User: The target is acyl carrier protein from Pseudomonadota.

Target sequence: METLNSVKAILGTTLHLGDRIESLTPDSQLLGAIPELDSMAVVSLITSLEEHYGFAIDDDEISADTFATLGSLVDFVDRKLAS

Starting nanobody sequence: DVQLVESGGGLVQPGGSLRLSCAASGFTFSSYTMGWFRQAPGKEREFIGAINGSGGSTYYAISERGRFTISRDNSKNTLYLQMNSLRPEDTAVYYCAAANFDGDRVDLSFLYDYWGQGTLVTVSS

Computed backbone of the complex, before any changes:
């Protein structure tokens, strides 16, 4: 739950979604569904996650599946924090 | 409105050379990193290389031991791939793609915003 709220906040800030972030749930689609989430936004989001949580994300750890839904992104962050 | 159209594919004998082109429209070409990818039948899409918006930096997959050269002409909105010393293993559909960032993550295909339909290269004796 704390991870979900933190990731939603970072996502909303990175994409400048304002109040629209409130309607997102773990099932909400991200990559390909939110026009603001383009390649630069994904790179910025990765950087913001690294800075916020203090971990490094290697290229072999991520794929389109990582960013498919809010839930998959949260699950990825949870896995990084548990390792 | 964004279009990427590859051309120059065809049948070529082993050891031959081929130059692919990618004509771009609908975006500010000089602001985008351009990449080349390929996909052989039954295989995953493979990164070949990329070139940043100004043409100042090029990135090549390690497996491309100097046989391929990427260039761009921003005055013509065109990306190029020169392929030399072609082998049957180079048989694939070749795609150009565009991304609006630069950096060391340019080999990640899911980060490319726009894709062409591809051009077939067949290397066979």
């Amino acid at each position: 739950m704390e991870t979900l709220n933190s990731v939603k906040a970072i996502l909303g800030t990175t994409l400048h979604l304002g109040d629209r972030i409130e309607s997102l749930t773990p099932d909400s689609q991200l990559l390909g569904a939110i026009p603001e989430l383009d390649s630069m936004a994904v790179v910025s989001l990765i950087t913001s996650l690294e800075e916020h949580y203090g971990f490094a994300i290697d290229d072999d750890e991520i794929s389109a599946d990582t960013f498919a839904t809010l839930g998959s992104l949260v699950d990825f962050v949870d896995r990084k924090l548990a390792s | 409105d964004v279009q990427l159209v590859e051309s120059g594919g065809g049948l070529v004998q082993p050891g031959g050379s081929l130059r692919l082109s990618c004509a771009a429209s609908g975006f500010t070409f000089s602001s985008y990193t351009m990449g080349w990818f390929r996909q052989a039948p039954g295989k995953e899409r493979e990164f070949i290389g990329a070139i940043n918006g100004s043409g100042g930096s090029t990135y090549y997959a390690i497996s491309e031991r100097g046989r391929f050269t990427i260039s761009r002409d921003n005055s013509k909105n065109t990306l190029y791939l020169q392929m030399n010393s072609l082998r049957p293993e180079d048989t694939a559909v070749y795609y150009c793609a565009a991304a609006n960032f630069d950096g060391d993550r340019v080999d990640l295909s899911f980060l490319y915003d726009y894709w062409g339909q591809g051009t077939l290269v067949t290397v066979s004796s």

All structures and changes in binding here are computed predictions, unconfirmed by measurement. What does N100Y+L111F+D113S do to the nanobody?

Model: This step is predicted to be very harmful. In the starting binder, Asn100 hydrogen-bonds to the target's Asp38, Ser39 and Met40 backbone, Leu111 rests against Ser39 and Val42, and Asp113 hydrogen-bonds to Ser39. The variant cannot be placed reliably, perhaps because the aromatic rings crowd this patch, so the start remains the best design so far.

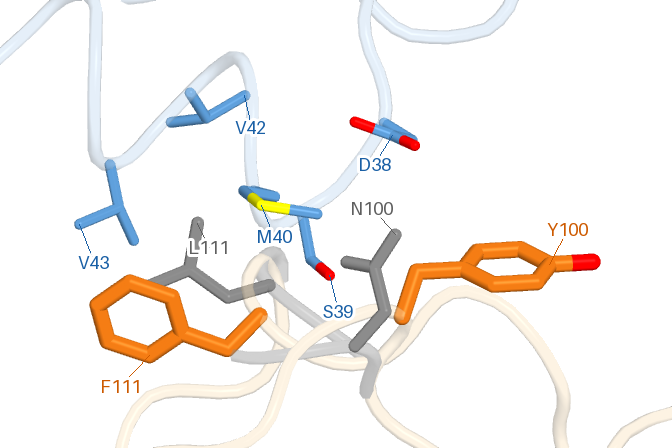
N100Y+L111F is overlaid on the earlier pose, with old side chains in gray, new ones in orange and target residues, including Asp38, Ser39, Met40 and Val42, in blue. Throughout, dashed lines are the polar contacts of just the one model drawn; only those that persist from model to model count as bonds in the text.

User: What about N100Q+R105K+L111H?

Model: Predicted affinity decreases sharply. Arg105, in the binder's CDR3 loop, forms salt bridges with the target's Glu50 and Asp59, hydrogen-bonds to the Ile57 backbone and lies against Ile46. Lysine keeps the charge but may not span those partners. With no dependable model, that effect cannot be separated from the substitutions beside target Ser39.

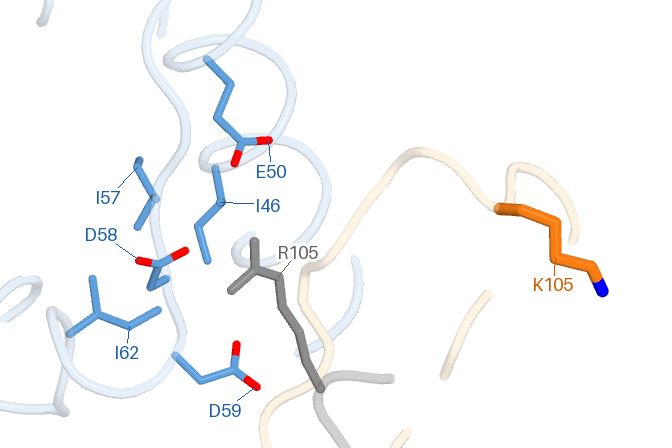
R105K is superimposed on the earlier pose near target Ile46, Glu50, Ile57 and Asp59.

User: How does D107S fare?

Model: It is predicted to be helpful. The binder's Asp107 sits close to the target's Asp59, pairing two negative charges, whereas serine hydrogen-bonds to that carboxylate. Binder Arg105 also gains contact with target Val43. Exchanging repulsion for a hydrogen bond probably explains the gain, and this becomes the best design so far.

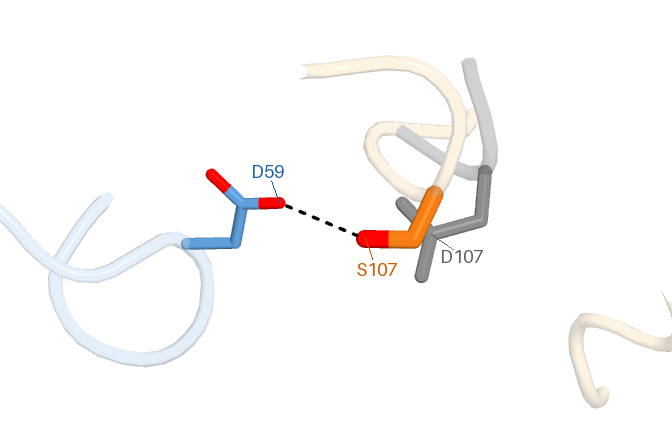
D107S is shown beside target Asp59.

User: What happens with S31T+D104V+L108R?

Model: There is a large decrease in predicted affinity. Beforehand, the binder's Ser31 in CDR1 makes no lasting contact and its Asp104 only grazes target Asp59, while its Leu108 sits against Asp59 and Ile62. The new arrangement is uncertain, but placing a charge against the nonpolar Ile62 is a plausible cause. None of these substitutions is kept.

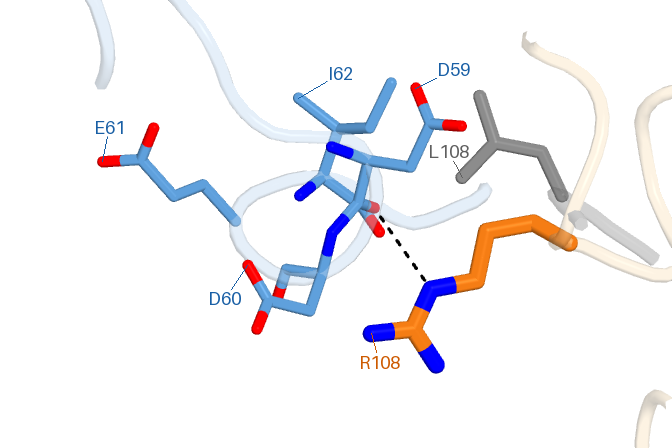
L108R appears alongside the target stretch from Asp59 to Ile62.

User: And N100I+R105L+S107R?

Model: Predicted affinity increases, making this the best design so far. The binder's Ile100 settles against target Met40, which asparagine only brushed in the preceding best design. Leu105 gives up arginine's salt bridges and backbone hydrogen bond but lies against target Val43, Ile46 and Asp59, while Arg107 trades serine's hydrogen bond for a glancing contact with Asp59. Elsewhere, binder Phe110 reaches target Leu31, and the backbone of binder Leu111 loses a hydrogen bond to target Ser39. Added nonpolar contact may outweigh the polar losses, though no single substitution can take the credit.

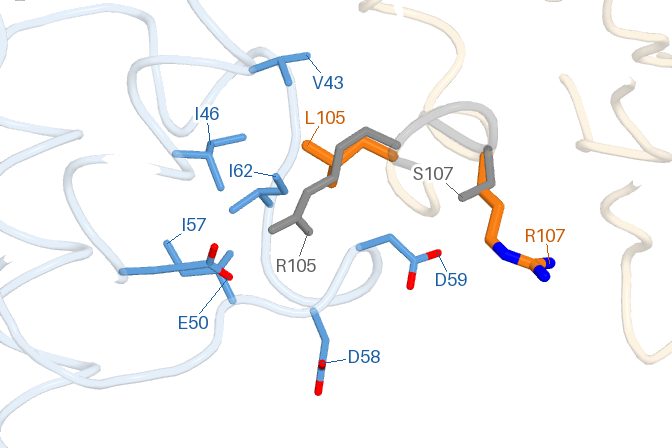
R105L+S107R is shown with target Val43, Ile46, Glu50 and Asp59.

User: What does I100N+F101L+L105R do?

Model: This combination is predicted to be very harmful and is dropped. It alters a run of nonpolar contacts: binder Ile100 on target Met40, Phe101 on Met40 and Val43, and Leu105 on Val43 and Ile46. No reliable binding mode emerges. Arg105 would also return close to the binder's Arg107, which might be unfavorable, but the contacts do not settle the cause.

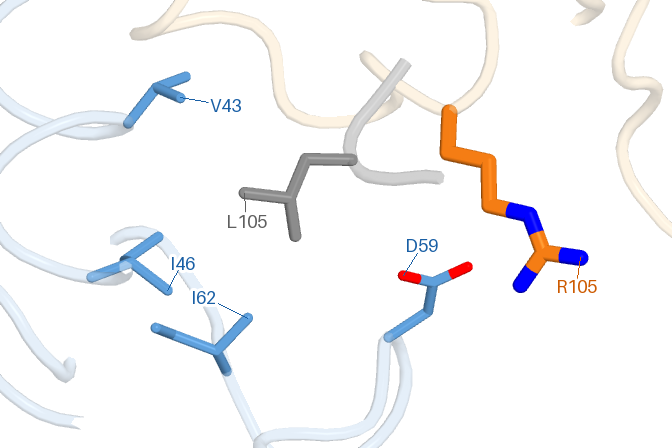
L105R is drawn among target Val43, Ile46, Asp59 and Ile62.

User: How about R107S+L108I+F110Y?

Model: Predicted affinity decreases greatly. The binder's Phe110 nestles among target Leu31, Ser63, Ala64 and Phe67, a mostly nonpolar patch that may have no place for tyrosine's hydroxyl. Isoleucine at binder position 108 branches nearer the backbone than leucine and could fit target Ile62 less well. Both ideas are inferences, since the variant has no trustworthy placement.

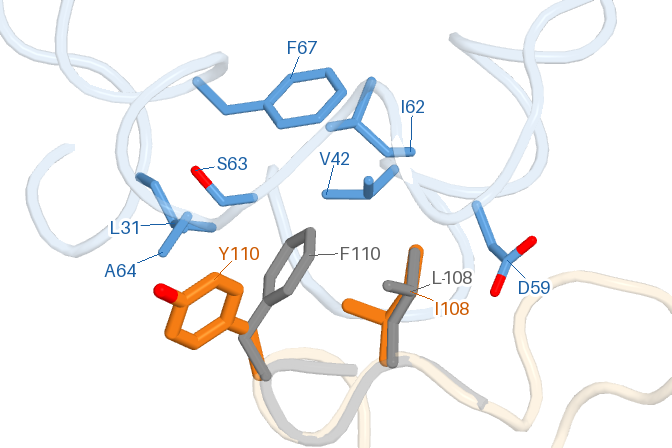
L108I+F110Y is laid over the earlier pose beside target Leu31, Ile62, Ala64 and Phe67.

User: What comes of F101I+L105G+F110R?

Model: The step is predicted to be severely harmful. Glycine removes the binder side chain that covers target Val43 and Ile46, isoleucine replaces the ring lying on target Met40 and Val43, and arginine brings a charge to the patch around target Phe67. The complex is not modelled convincingly, plausibly because so much hydrophobic contact is disturbed at once.

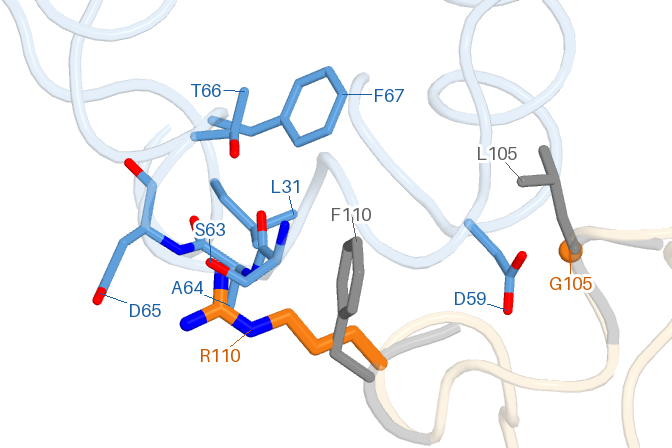
L105G+F110R is overlaid on the earlier pose with target Leu31, Asp59, Ala64 and Phe67.

User: What is the effect of F101L+L105R+R107S?

Model: Predicted affinity increases greatly, and this becomes the best design so far. The binder's Arg105 recovers its salt bridges to target Glu50 and Asp59 and its hydrogen bond to the Ile57 backbone, while still covering Val43 and Ile46. Binder Ser107 again hydrogen-bonds to Asp59. Leu101 lies against target Ser39, leaving Met40 and Val43, which now meet the binder's Asp102 and Asp104, respectively. Binder Phe110 adds contact with target Val42, although Ile100 eases away from Met40 and Asp113 loses its hydrogen bond to Ser39.

F101L and L105R also appear in the unfavorable I100N+F101L+L105R step. That variant differs from this one only in having Asn100 and Arg107, so the setting provided by Ile100, Ser107 or both seems to matter.

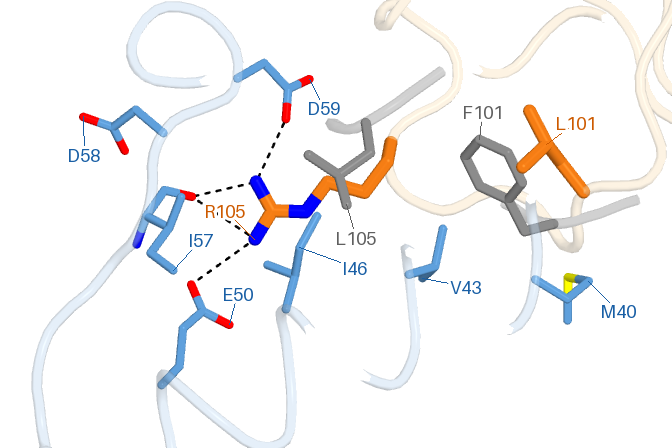
F101L+L105R is shown with target Met40, Val43, Ile46, Glu50 and Asp59.

User: What does D102M+L111K+D113F do?

Model: It is predicted to be very harmful. The binder's Leu111 rests on target Ser39 and Val42, with its backbone hydrogen-bonded to Ser39, so lysine might bury a charge there. Binder Asp102 contacts target Met40 and Asp113 skims Ser39, and larger replacements could disturb either spot. The variant's position is too uncertain to tell which matters.

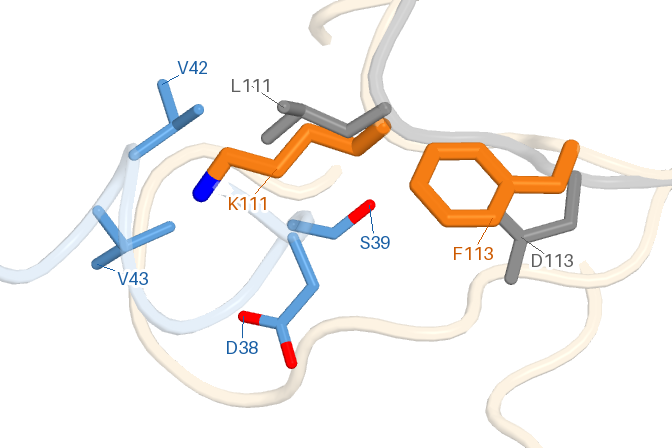
L111K+D113F is superimposed on the earlier pose near target Asp38, Ser39, Val42 and Val43.

User: And L108N alone?

Model: Predicted affinity decreases steeply. The binder's Leu108 lies against target Asp59 and Ile62, and with asparagine there the model finds no convincing complex. The two side chains are similar in size, so the loss probably reflects a polar amide replacing a nonpolar surface. Here the effect can be assigned to one position.

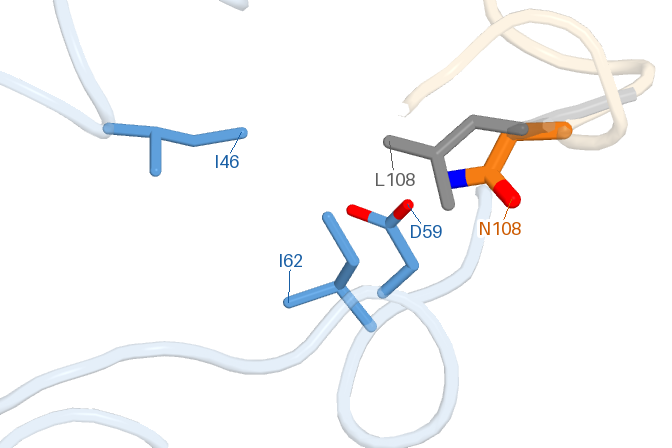
L108N appears beside target Ile46, Asp59 and Ile62.

User: How does L101G+L108K+L111I fare?

Model: These substitutions are predicted to be highly harmful. Lysine puts a charge where binder Leu108 meets target Ile62, which fits the sensitivity seen with asparagine. Glycine also removes the side chain resting on target Ser39, and isoleucine reshapes the one beside Val42. Without a reliable structure, any of them could contribute.

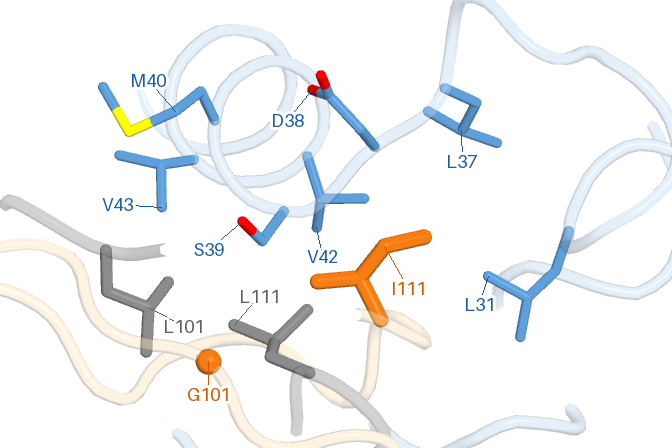
L101G+L111I is drawn with target Ser39, Met40, Val42 and Val43.

User: What about R105M+S107H+L111T?

Model: A large decrease in predicted affinity follows, with no settled binding mode. Methionine cannot make binder Arg105's salt bridges, histidine may be too bulky to copy Ser107's hydrogen bond to target Asp59, and threonine offers target Val42 less nonpolar surface than Leu111. Since leucine at position 105 appears in a favorable step, losing that charge may not be the whole explanation.

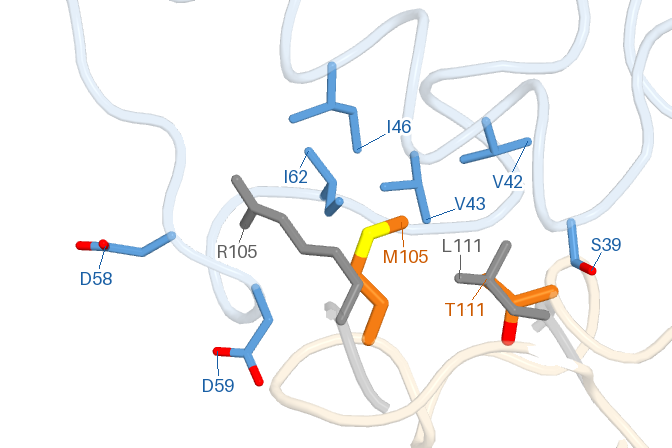
R105M+L111T is shown among target Ser39, Val42, Ile46 and Asp59.

User: What happens with I100W+R105K+F110V?

Model: The prediction is that this is very harmful. Valine is probably too small to fill binder Phe110's place among target Leu31, Val42, Ser63, Ala64 and Phe67. Lysine may weaken Arg105's polar network, and tryptophan adds bulk where Ile100 only brushes target Ser39 and Met40. The modelled complex is too doubtful to separate these effects.

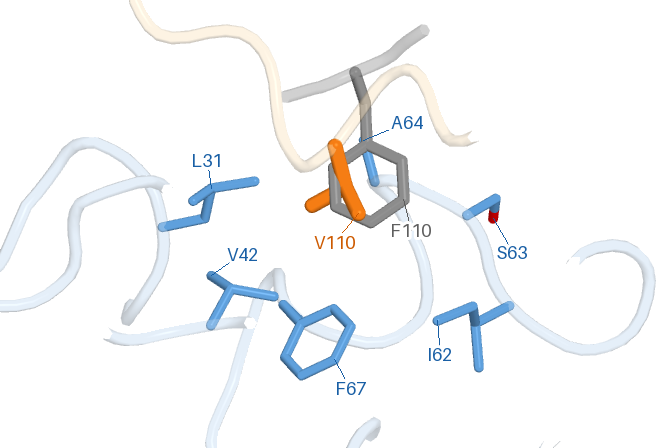
F110V is drawn with target Leu31, Val42, Ala64 and Phe67.

User: And D104E+R105K+L108N?

Model: Predicted affinity decreases sharply, and the binder has no dependable placement. L108N is already strongly unfavorable alone in this same design, so it could account for the result. That leaves open the effects of lengthening binder Asp104 beside target Val43 and of offering lysine to target Glu50 and Asp59.

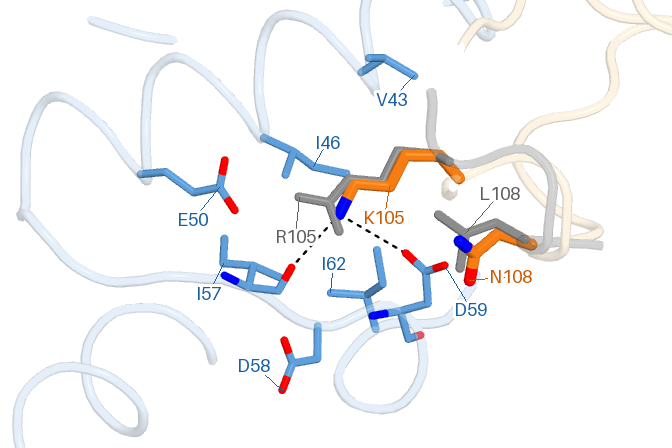
R105K+L108N appears near target Ile46, Glu50, Asp59 and Ile62.

User: What does I100G+V106T+L108R do?

Model: It is predicted to be very harmful. The binder's Ile100 makes only light contact and its Val106 has no consistent partner, so suspicion falls on replacing Leu108 against target Asp59 and Ile62. Glycine could also loosen the CDR3 loop, though no reliable structure is available to support either idea.

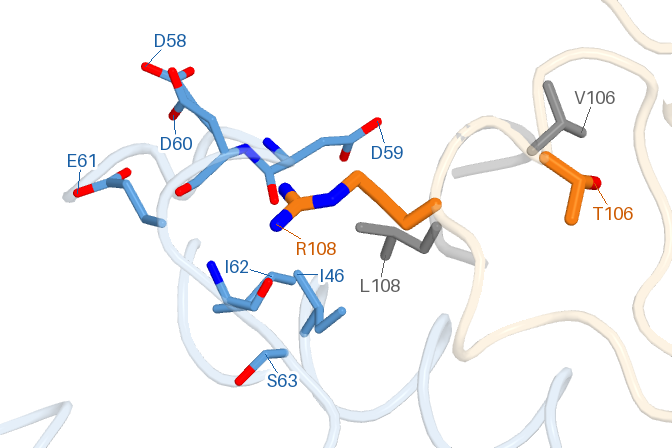
V106T+L108R is laid over the earlier pose beside target Ile46, Asp59 and Ile62.

User: Which design is best overall?

Model: It is the one produced by the F101L+L105R+R107S step. It differs from the start by N100I+F101L+D107S, has much higher predicted affinity, and its interface is modelled with confidence.

Final sequence: DVQLVESGGGLVQPGGSLRLSCAASGFTFSSYTMGWFRQAPGKEREFIGAINGSGGSTYYAISERGRFTISRDNSKNTLYLQMNSLRPEDTAVYYCAAAILDGDRVSLSFLYDYWGQGTLVTVSS

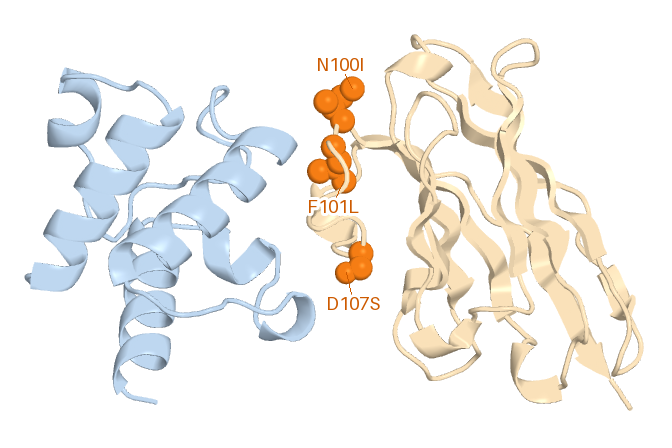
The whole final complex is shown with the target in pale blue, the binder in pale orange and the N100I+F101L+D107S side chains as orange spheres.

User: What does this target want from a binder?

Model: The predictions favor a CDR3 loop that covers the target's nonpolar surface and complements its acidic residues. Binder Leu108 meets target Ile62, Phe110 fills the patch around Leu31, Val42 and Phe67, and Leu101 and Leu111 rest against Ser39. Binder Asp102 and Asp104 add contact with target Met40 and Val43. At binder position 105, the best design uses arginine to cover target Val43 and Ile46 while pairing with Glu50 and Asp59, although leucine is tolerated in one combination. Position 107 suits a small, neutral hydrogen-bonding residue, serine, here accompanied by Ile100.

The clearest things to avoid, each supported by a single substitution, are aspartate at binder position 107 and a polar residue such as asparagine at 108. The predictions also disfavor variants that put a charge at 108, use lysine at 105, or replace Phe110 or Leu111, but those changes occur only in combinations, so their individual costs remain uncertain.